# Designing a minibinder for cystatin-B

The target is cystatin-B from Percomorphaceae.

Target sequence: MAPKMLPVSFTDPRKPDEEIRNICVQMKPEAEKKTGKDYKVFHALEYRSQVVEGVNYLIKVDIGEKDHCLHLLVYQDLSGKNTLTGVKEAKMDDPLEPFNVNTA

Starting binder sequence: SKLKREKERISRDYRKALEELIKKFESGEDYSEILRKLMRLIKEFIKFLKGKKARSLKRLMIMAMEASGEERIYILKVIEKKMKVLISQ

The predicted pose of the binder on its target:
């Protein structure tokens, strides 16, 4: 795999806006499928962005648990299509950092 | 259509200004004025967009404003590619 030129880092964590909340809602069914759990609470808490040929979003998601959350990795291509590329179960105080994903 | 032709004009003007900005960047010259021109062209292009498309391009513009150096140049190039995709939609 030749690394694409990735001259852009992820931003610092930021407060969600309407777009990030919409992406979070859109990704809920696939996140549930990957974790095998149903979530009654599924709200974005913060996110980081990385410009590639598109945008990688790293989103921290409140799942209604005091000590645990999800981290989602979402790729939005230039056409605006969002793909859930990874899900990680995390502790609430874990840093929001990119993580390796399993490819099925 | 008239809207598509305006978007295409803006995209061409953007590409030309971006080429000029890159030359100044590579030579160590101040490119602040050209950067402002690029920002105006992005805002003008956004006027022809609705909903998610407008928000998506605006987000890239903000990220370019916040970045610097080679990261900014990369984002400005991605914005050009995004404009081309948005014209074809």
């Amino acid at each position: 795999m030749a690394p694409k030129m990735l001259p852009v880092s992820f931003t610092d964590p930021r407060k969600p806006d309407e777009e990030i909340r919409n992406i979070c809602v859109q990704m809920k069914p696939e996140a549930e499928k990957k974790t095998g759990k149903d979530y009654k609470v599924f709200h974005a808490l913060e996110y980081r962005s990385q410009v590639v040929e598109g945008v990688n979003y790293l989103i921290k998601v409140d799942i209604g648990e005091k000590d645990h959350c999800l981290h989602l990795l979402v790729y939005q291509d230039l056409s605006g299509k969002n793909t859930l590329t990874g899900v990680k179960e995390a502790k609430m105080d874990d840093p929001l950092e990119p993580f390796n994903v399993n490819t099925a | 259509s008239k809207l598509k032709r305006e978007k295409e004009r803006i995209s061409r003007d953007y590409r030309k200004a971006l080429e000029e900005l890159i030359k100044k960047f590579e030579s160590g010259e101040d490119y602040s004025e050209i950067l402002r021109k690029l920002m105006r062209l992005i805002k003008e292009f956004i006027k022809f967009l609705k909903g998610k498309k407008a928000r998506s391009l605006k987000r890239l513009m903000i990220m370019a404003m916040e970045a610097s150096g080679e990261e900014r140049i990369y984002i400005l190039k991605v914005i050009e590619k995004k404009m081309k995709v948005l014209i074809s939609q």

Every structure and binding outcome here comes from prediction rather than experiment.

## E66D/I75V/V85L/Q89L

Q: Binder E66 forms a salt bridge with target R14, I75 rests against target V8 and V51, V85 meets target L78 and S79, and Q89 hydrogen-bonds to that serine's backbone. What does E66D/I75V/V85L/Q89L do?

A: This mutant is predicted to be strongly deleterious. It has no reliable bound model, so even though most of the changes are conservative, none can be singled out. The starting binder remains the best design so far.

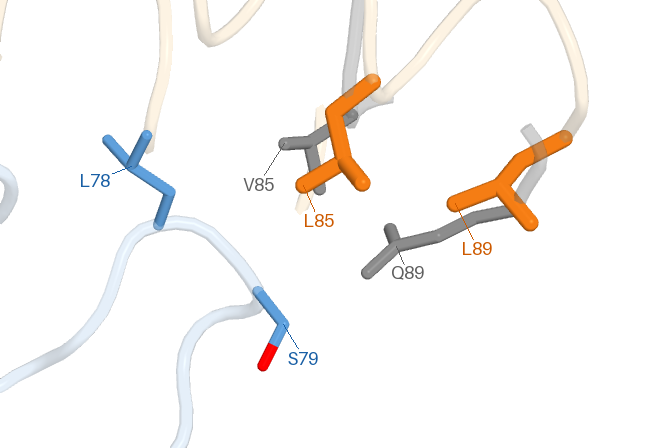
V85L and Q89L near target L78 and S79, with old side chains gray, new ones orange and target residues blue. Only one of the repeated predictions is pictured each time, with dashes for its possible hydrogen bonds; the text goes by what most predictions agree on, which may be fewer bonds.

## R59M/L60W/E71D/Y74R

Q: Binder R59 pairs with target D17 and hydrogen-bonds to Y47 and Y57, while L60 touches target V51. E71 and Y74 cover target P7 and V8, with Y74 also reaching V51 and V52. How does R59M/L60W/E71D/Y74R fare?

A: The prediction is strongly deleterious, with no dependable placement on the target. Removing a paired charge while putting a new one against a nonpolar patch may both contribute.

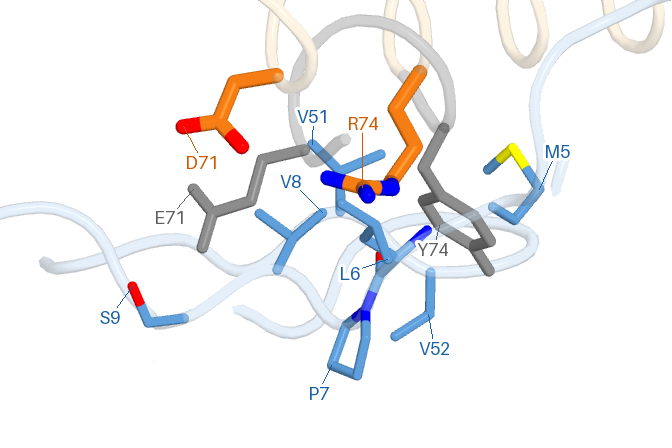
Y74R and E71D beside target P7, V8, S9, V51 and V52.

## K52R/R59M

Q: In helix 3, binder K52 only grazes target E19, while R59 makes its polar bonds to target D17, Y47 and Y57. What follows from K52R/R59M?

A: The pair is predicted to be deleterious. R52 gains a hydrogen bond to the backbone of target G80, and M59 still lies against the tyrosines but loses the salt bridge and hydrogen bonds. That loss is the likelier cause, although this mutant does not isolate it.

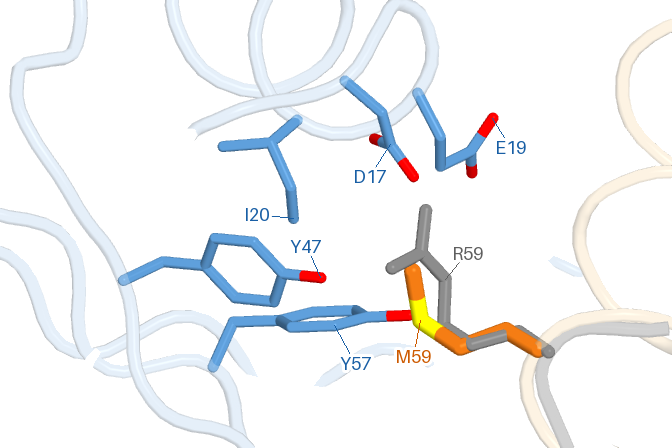
R59M among target D17, E19, Y47 and Y57.

## R55A/E66M

Q: Binder R55 brushes target E18 and E19, and E66, farther along helix 3, pairs with target R14. What is the effect of R55A/E66M?

A: A deleterious effect is predicted. A55 and M66 only skim target E19 and R14, respectively, and binder Q89 loses its bond to the target S79 backbone. The contacts do not establish which difference matters.

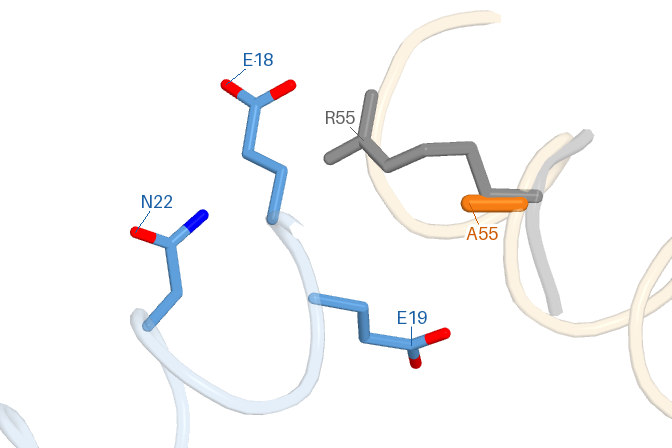
R55A near target E18, E19 and N22.

## K52I/R55H/S56L/E66D

Q: Binder K52 and R55 lightly touch target E19, S56 just reaches target Q76, and E66 pairs with target R14. How does K52I/R55H/S56L/E66D compare with the best design so far?

A: It is predicted to be strongly deleterious, and its position on the target becomes uncertain. Isoleucine and leucine may suit this polar area poorly, but there are no trustworthy contacts to confirm that.

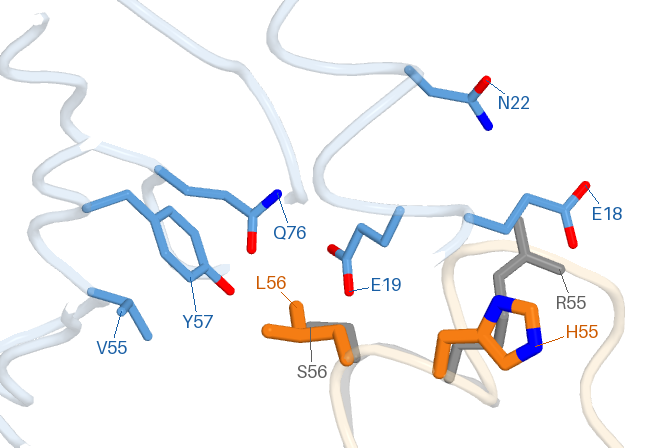
R55H and S56L near target E18, E19, Y57 and Q76.

## R59S/E71F/Y74F/V85I

Q: Binder R59 bonds to target D17, Y47 and Y57. Along helix 4, E71 and Y74 hydrogen-bond to the backbone of target S9 and V52, respectively, and V85 sits against target L78 and S79. What about R59S/E71F/Y74F/V85I?

A: The combination is predicted to be strongly deleterious and yields no credible complex. Serine is too short to replace arginine and phenylalanine lacks a polar tip, so several polar bonds are probably lost together.

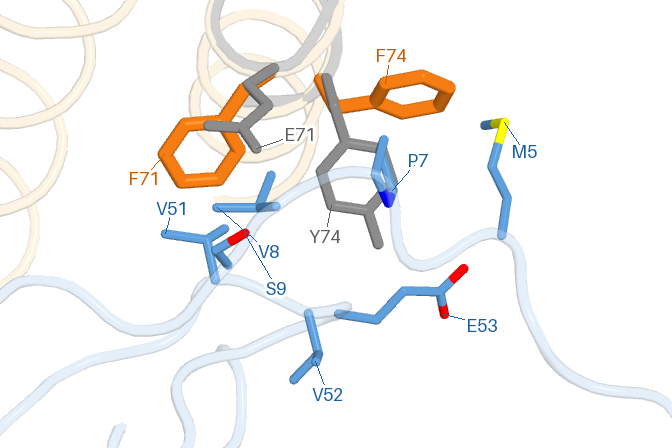
Y74F and E71F, laid onto the earlier design's pose, near target P7, V8, S9, V51 and V52.

## E70S/Y74F

Q: Binder E70, in helix 4, makes no lasting contact with the target. Y74 lies across target P7, V8, V51 and V52 and hydrogen-bonds to the V52 backbone. What does E70S/Y74F do?

A: It is predicted to be beneficial and becomes the best design so far. F74 keeps the nonpolar contacts without the hydrogen bond, and S70 stays clear of the target. The ring evidently matters more than its hydroxyl, though either change could supply the gain.

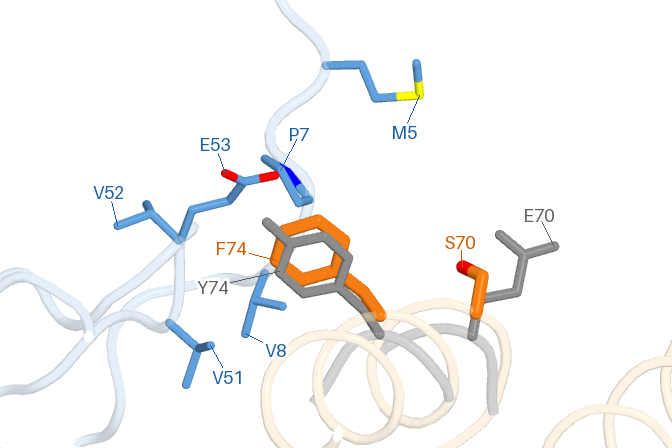
Y74F and E70S with target M5, P7, V8, V51 and V52.

## R59K/E66R/F74L/K82L

Q: Binder R59 and E66 pair with target D17 and R14, F74 covers the patch around target V8 and V51, and K82 bonds to the backbone of target L78. How does R59K/E66R/F74L/K82L perform?

A: Strongly deleterious is the prediction, with no convincing bound arrangement. R66 would face a like charge, L74 offers less surface and L82 cannot hydrogen-bond through its side chain. Any of these might contribute.

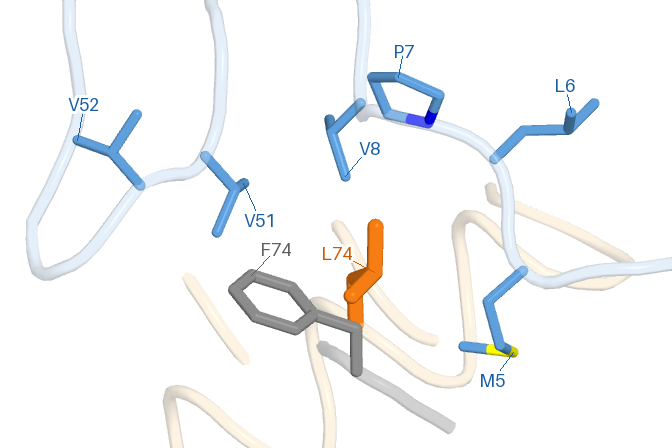
F74L beside target P7, V8, V51 and V52.

## R55L/R59W/V78T/K82R

Q: Binder R55 grazes target E19, and R59 bonds to target D17, Y47 and Y57. In helix 4, V78 touches target V51 and K82 holds target L78. What comes of R55L/R59W/V78T/K82R?

A: This mutant is predicted to be strongly deleterious and cannot be placed with confidence. Tryptophan cannot form arginine's salt bridge, and threonine brings a hydroxyl to a nonpolar contact, but their separate effects are unknown.

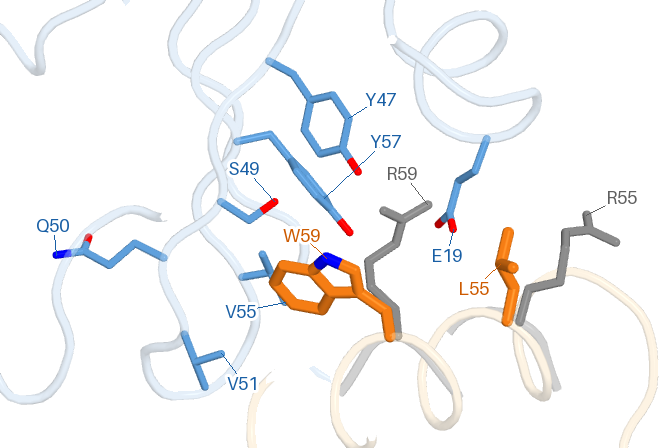
R59W and R55L, laid onto the earlier design's pose, near target E19, Y47, V51 and Y57.

## K50S

Q: Binder K50 lies in a loop and has no persistent contact with the target. What does K50S do?

A: The change is predicted to be neutral and is not kept. S50 also stays away from the target, which probably explains why size and charge matter little here.

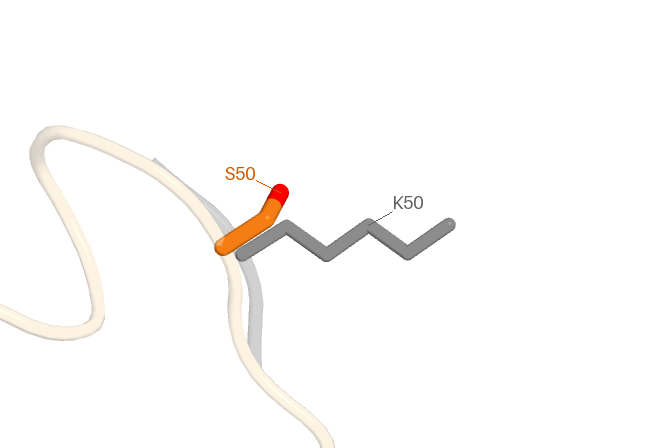
K50S, with no target residue close enough to be drawn.

## F74L/V85L

Q: Binder F74 meets target P7, V8, V51 and V52, while V85, later in helix 4, meets target L78 and S79. What is the result of F74L/V85L?

A: The model predicts a strongly deleterious result and finds no reliable binding position. Both sites remain hydrophobic, which suggests that shape matters at one or both.

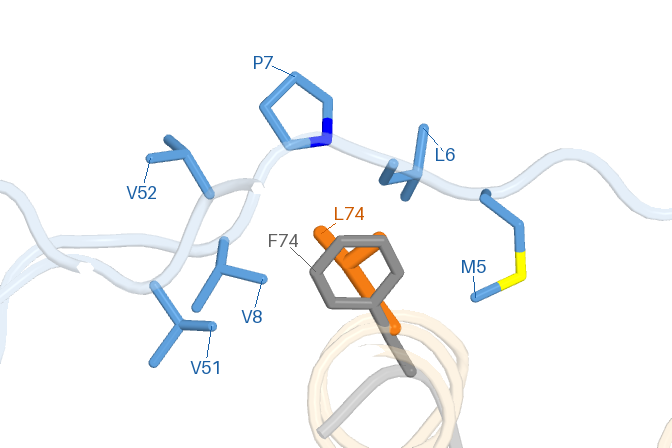
F74L near target M5, P7, V8, V51 and V52.

## V85A

Q: Binder V85 nestles against L78 and S79 in a target loop. How does V85A alone fare?

A: It is predicted to be strongly deleterious. A85 no longer holds contact with the loop, and binder E71 loses a hydrogen bond to target S9. Valine's branched side chain probably secures this end of helix 4, and alanine is too short to do so.

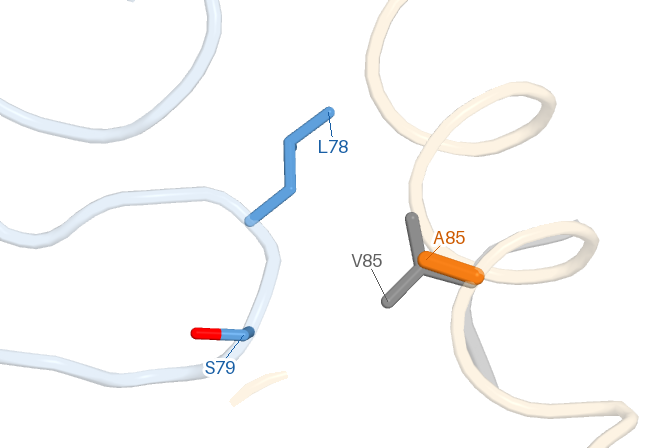
V85A beside target L78 and S79.

## E71M/F74L/I75M/Q89K

Q: Binder E71 hydrogen-bonds to target S9, F74 and I75 both touch target V8 and V51, and Q89 now only brushes target S79. What does E71M/F74L/I75M/Q89K bring?

A: The outcome is predicted to be strongly deleterious, with the complex left unresolved. Reshaping neighbouring side chains may spoil the fit around target V8. F74L again appears with other changes, so its own cost is uncertain.

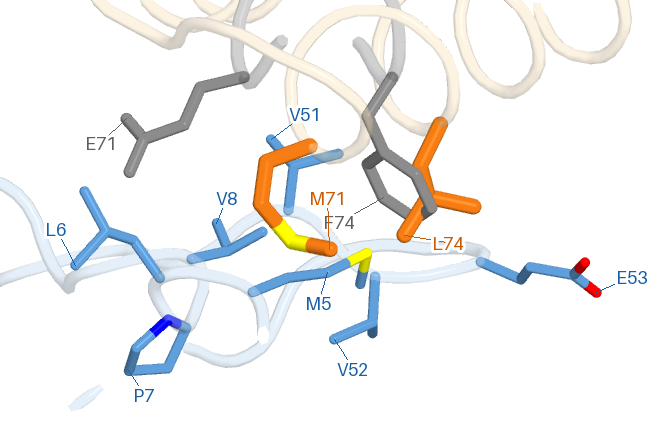
F74L and E71M near target P7, V8, V51 and V52.

## E66P

Q: Binder E66, in helix 3, forms the salt bridge with target R14. What happens with E66P?

A: A neutral effect is predicted, and E66 stays. P66 makes no sustained target contact and binder E71 loses its bond to target S9, while binder M63 gains contact with target T11. The salt bridge therefore seems dispensable, or the new contact offsets its loss.

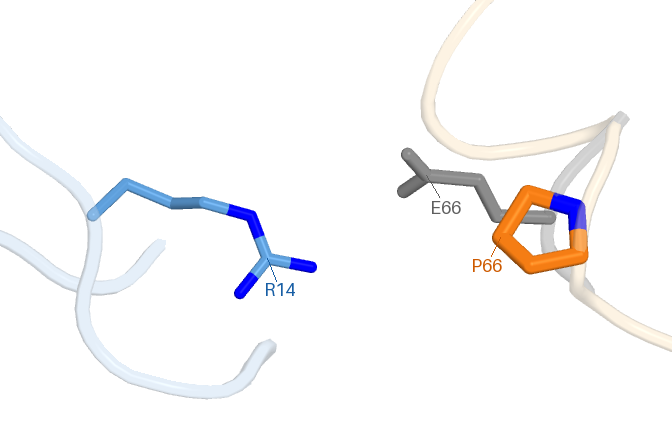
E66P near target R14.

## L60G/E71G

Q: Binder L60 leans on target V51 from helix 3, and E71 reaches target V8 and S9 from helix 4. How does L60G/E71G compare?

A: These changes are predicted to be strongly deleterious, leaving no well-defined complex. Glycine removes the side chains and tends to destabilize helices, so the cause could lie in the interface or the fold.

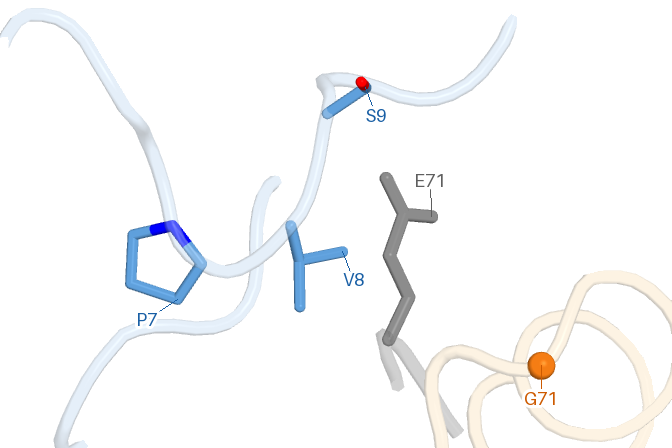
E71G, laid onto the earlier design's pose, beside target P7, V8 and S9.

## R59Q

Q: Binder R59 forms a salt bridge with target D17 and hydrogen bonds with target Y47 and Y57. What does R59Q do by itself?

A: It is predicted to be deleterious. Q59 keeps no stable contact with the target. Glutamine can hydrogen-bond but is shorter and uncharged, so the site probably needs arginine's reach and charged tip.

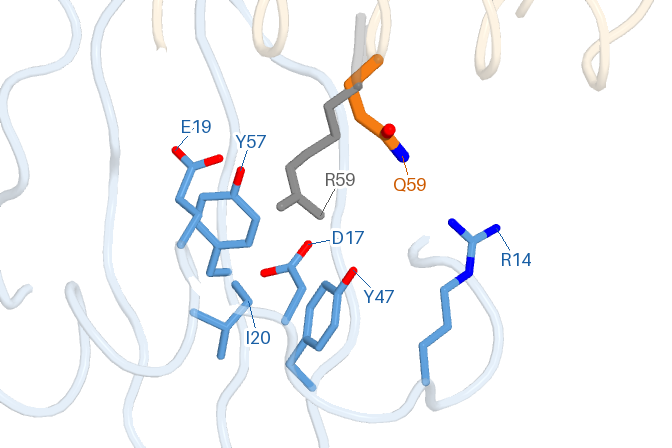
R59Q among target D17, E19, Y47 and Y57.

## R59I/F74M/I75N/K81Y

Q: Binder R59 and K81 pair with target D17 and E53, respectively, while F74 and I75 rest against target V8 and V51. What is the effect of R59I/F74M/I75N/K81Y?

A: The predicted effect is strongly deleterious, and no bound model is trustworthy. The mutant removes the charges behind those salt bridges and replaces the aromatic ring, so the damage may be shared.

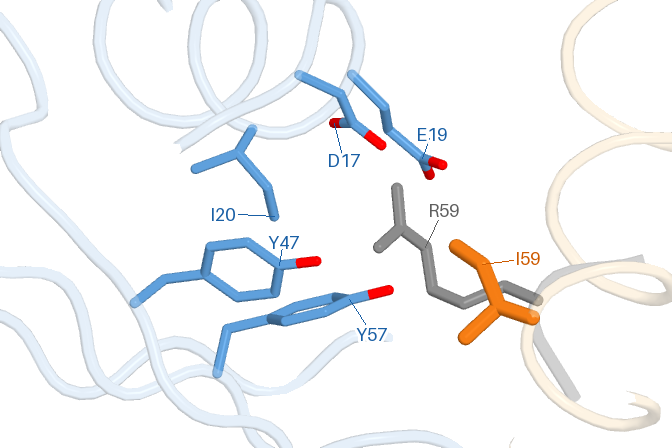
R59I, laid onto the earlier design's pose, near target D17, E19, Y47 and Y57.

## M63L

Q: Binder M63, in helix 3, lies against S49 and V51 on a target strand. How does M63L fare?

A: This change is predicted to be beneficial and joins E70S/Y74F in the best design so far. L63 keeps target V51 but gives up S49, so added contact does not explain the gain. Leucine is less flexible than methionine and may settle against the valine more readily.

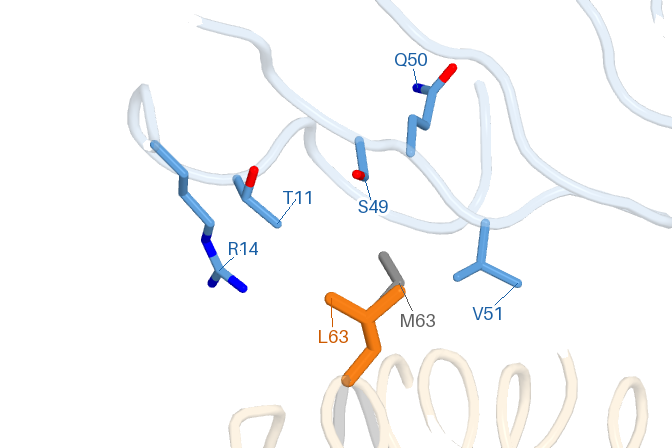
M63L near target T11, S49, Q50 and V51.

## K52A/R55A/S56H/I75T

Q: Binder K52 now hydrogen-bonds to the backbone of target G80, R55 skims target E19, S56 grazes target Q76, and I75 touches target V8 and V51. What does K52A/R55A/S56H/I75T do?

A: It is predicted to be beneficial and is carried forward. H56 hydrogen-bonds to target E19 and Q76 and also lies against G80. A52 loses its contact, A55 still skims E19, and T75 keeps only V51, while binder F74 exchanges target P7 for M5. Histidine's polar ring plausibly spans a gap that serine cannot, though no mutant tests S56H alone.

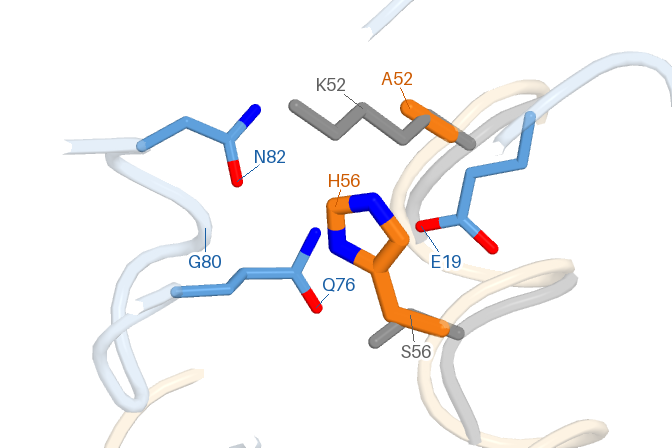
S56H and K52A near target E19, Q76 and G80.

## The resulting design

The best design overall carries K52A/R55A/S56H/M63L/E70S/Y74F/I75T. It has a confidently modelled interface and is predicted to bind far better than the starting binder.

Final sequence: SKLKREKERISRDYRKALEELIKKFESGEDYSEILRKLMRLIKEFIKFLKGAKAAHLKRLMILAMEASGSERIFTLKVIEKKMKVLISQ

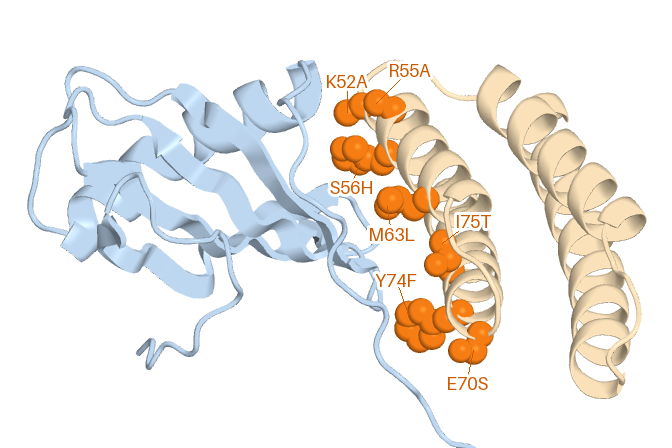
The whole final complex, with the target pale blue, the binder pale orange and side chains that differ from the start as orange spheres.

## What this target wants

The predictions favor nonpolar cover around target V51, supplied by binder L60, L63, F74 and V78, with threonine tolerated at 75. Leucine is preferred to methionine at 63. An aromatic ring at 74 appears in every improved design and needs no hydroxyl.

Single changes support arginine at binder position 59, facing target D17, E19, Y47 and Y57, and valine at 85, against target L78 and S79. Histidine at 56 appears well suited to target E19 and Q76. Binder E71, K81 and K82 add polar bonds to target S9, E53 and the L78 backbone, although none is tested alone. Binder positions 50 and 66 look more forgiving.

The predictions argue against replacing binder R59, shrinking V85, putting glycines at both 60 and 71, or altering several established contacts at once, even with similar side chains.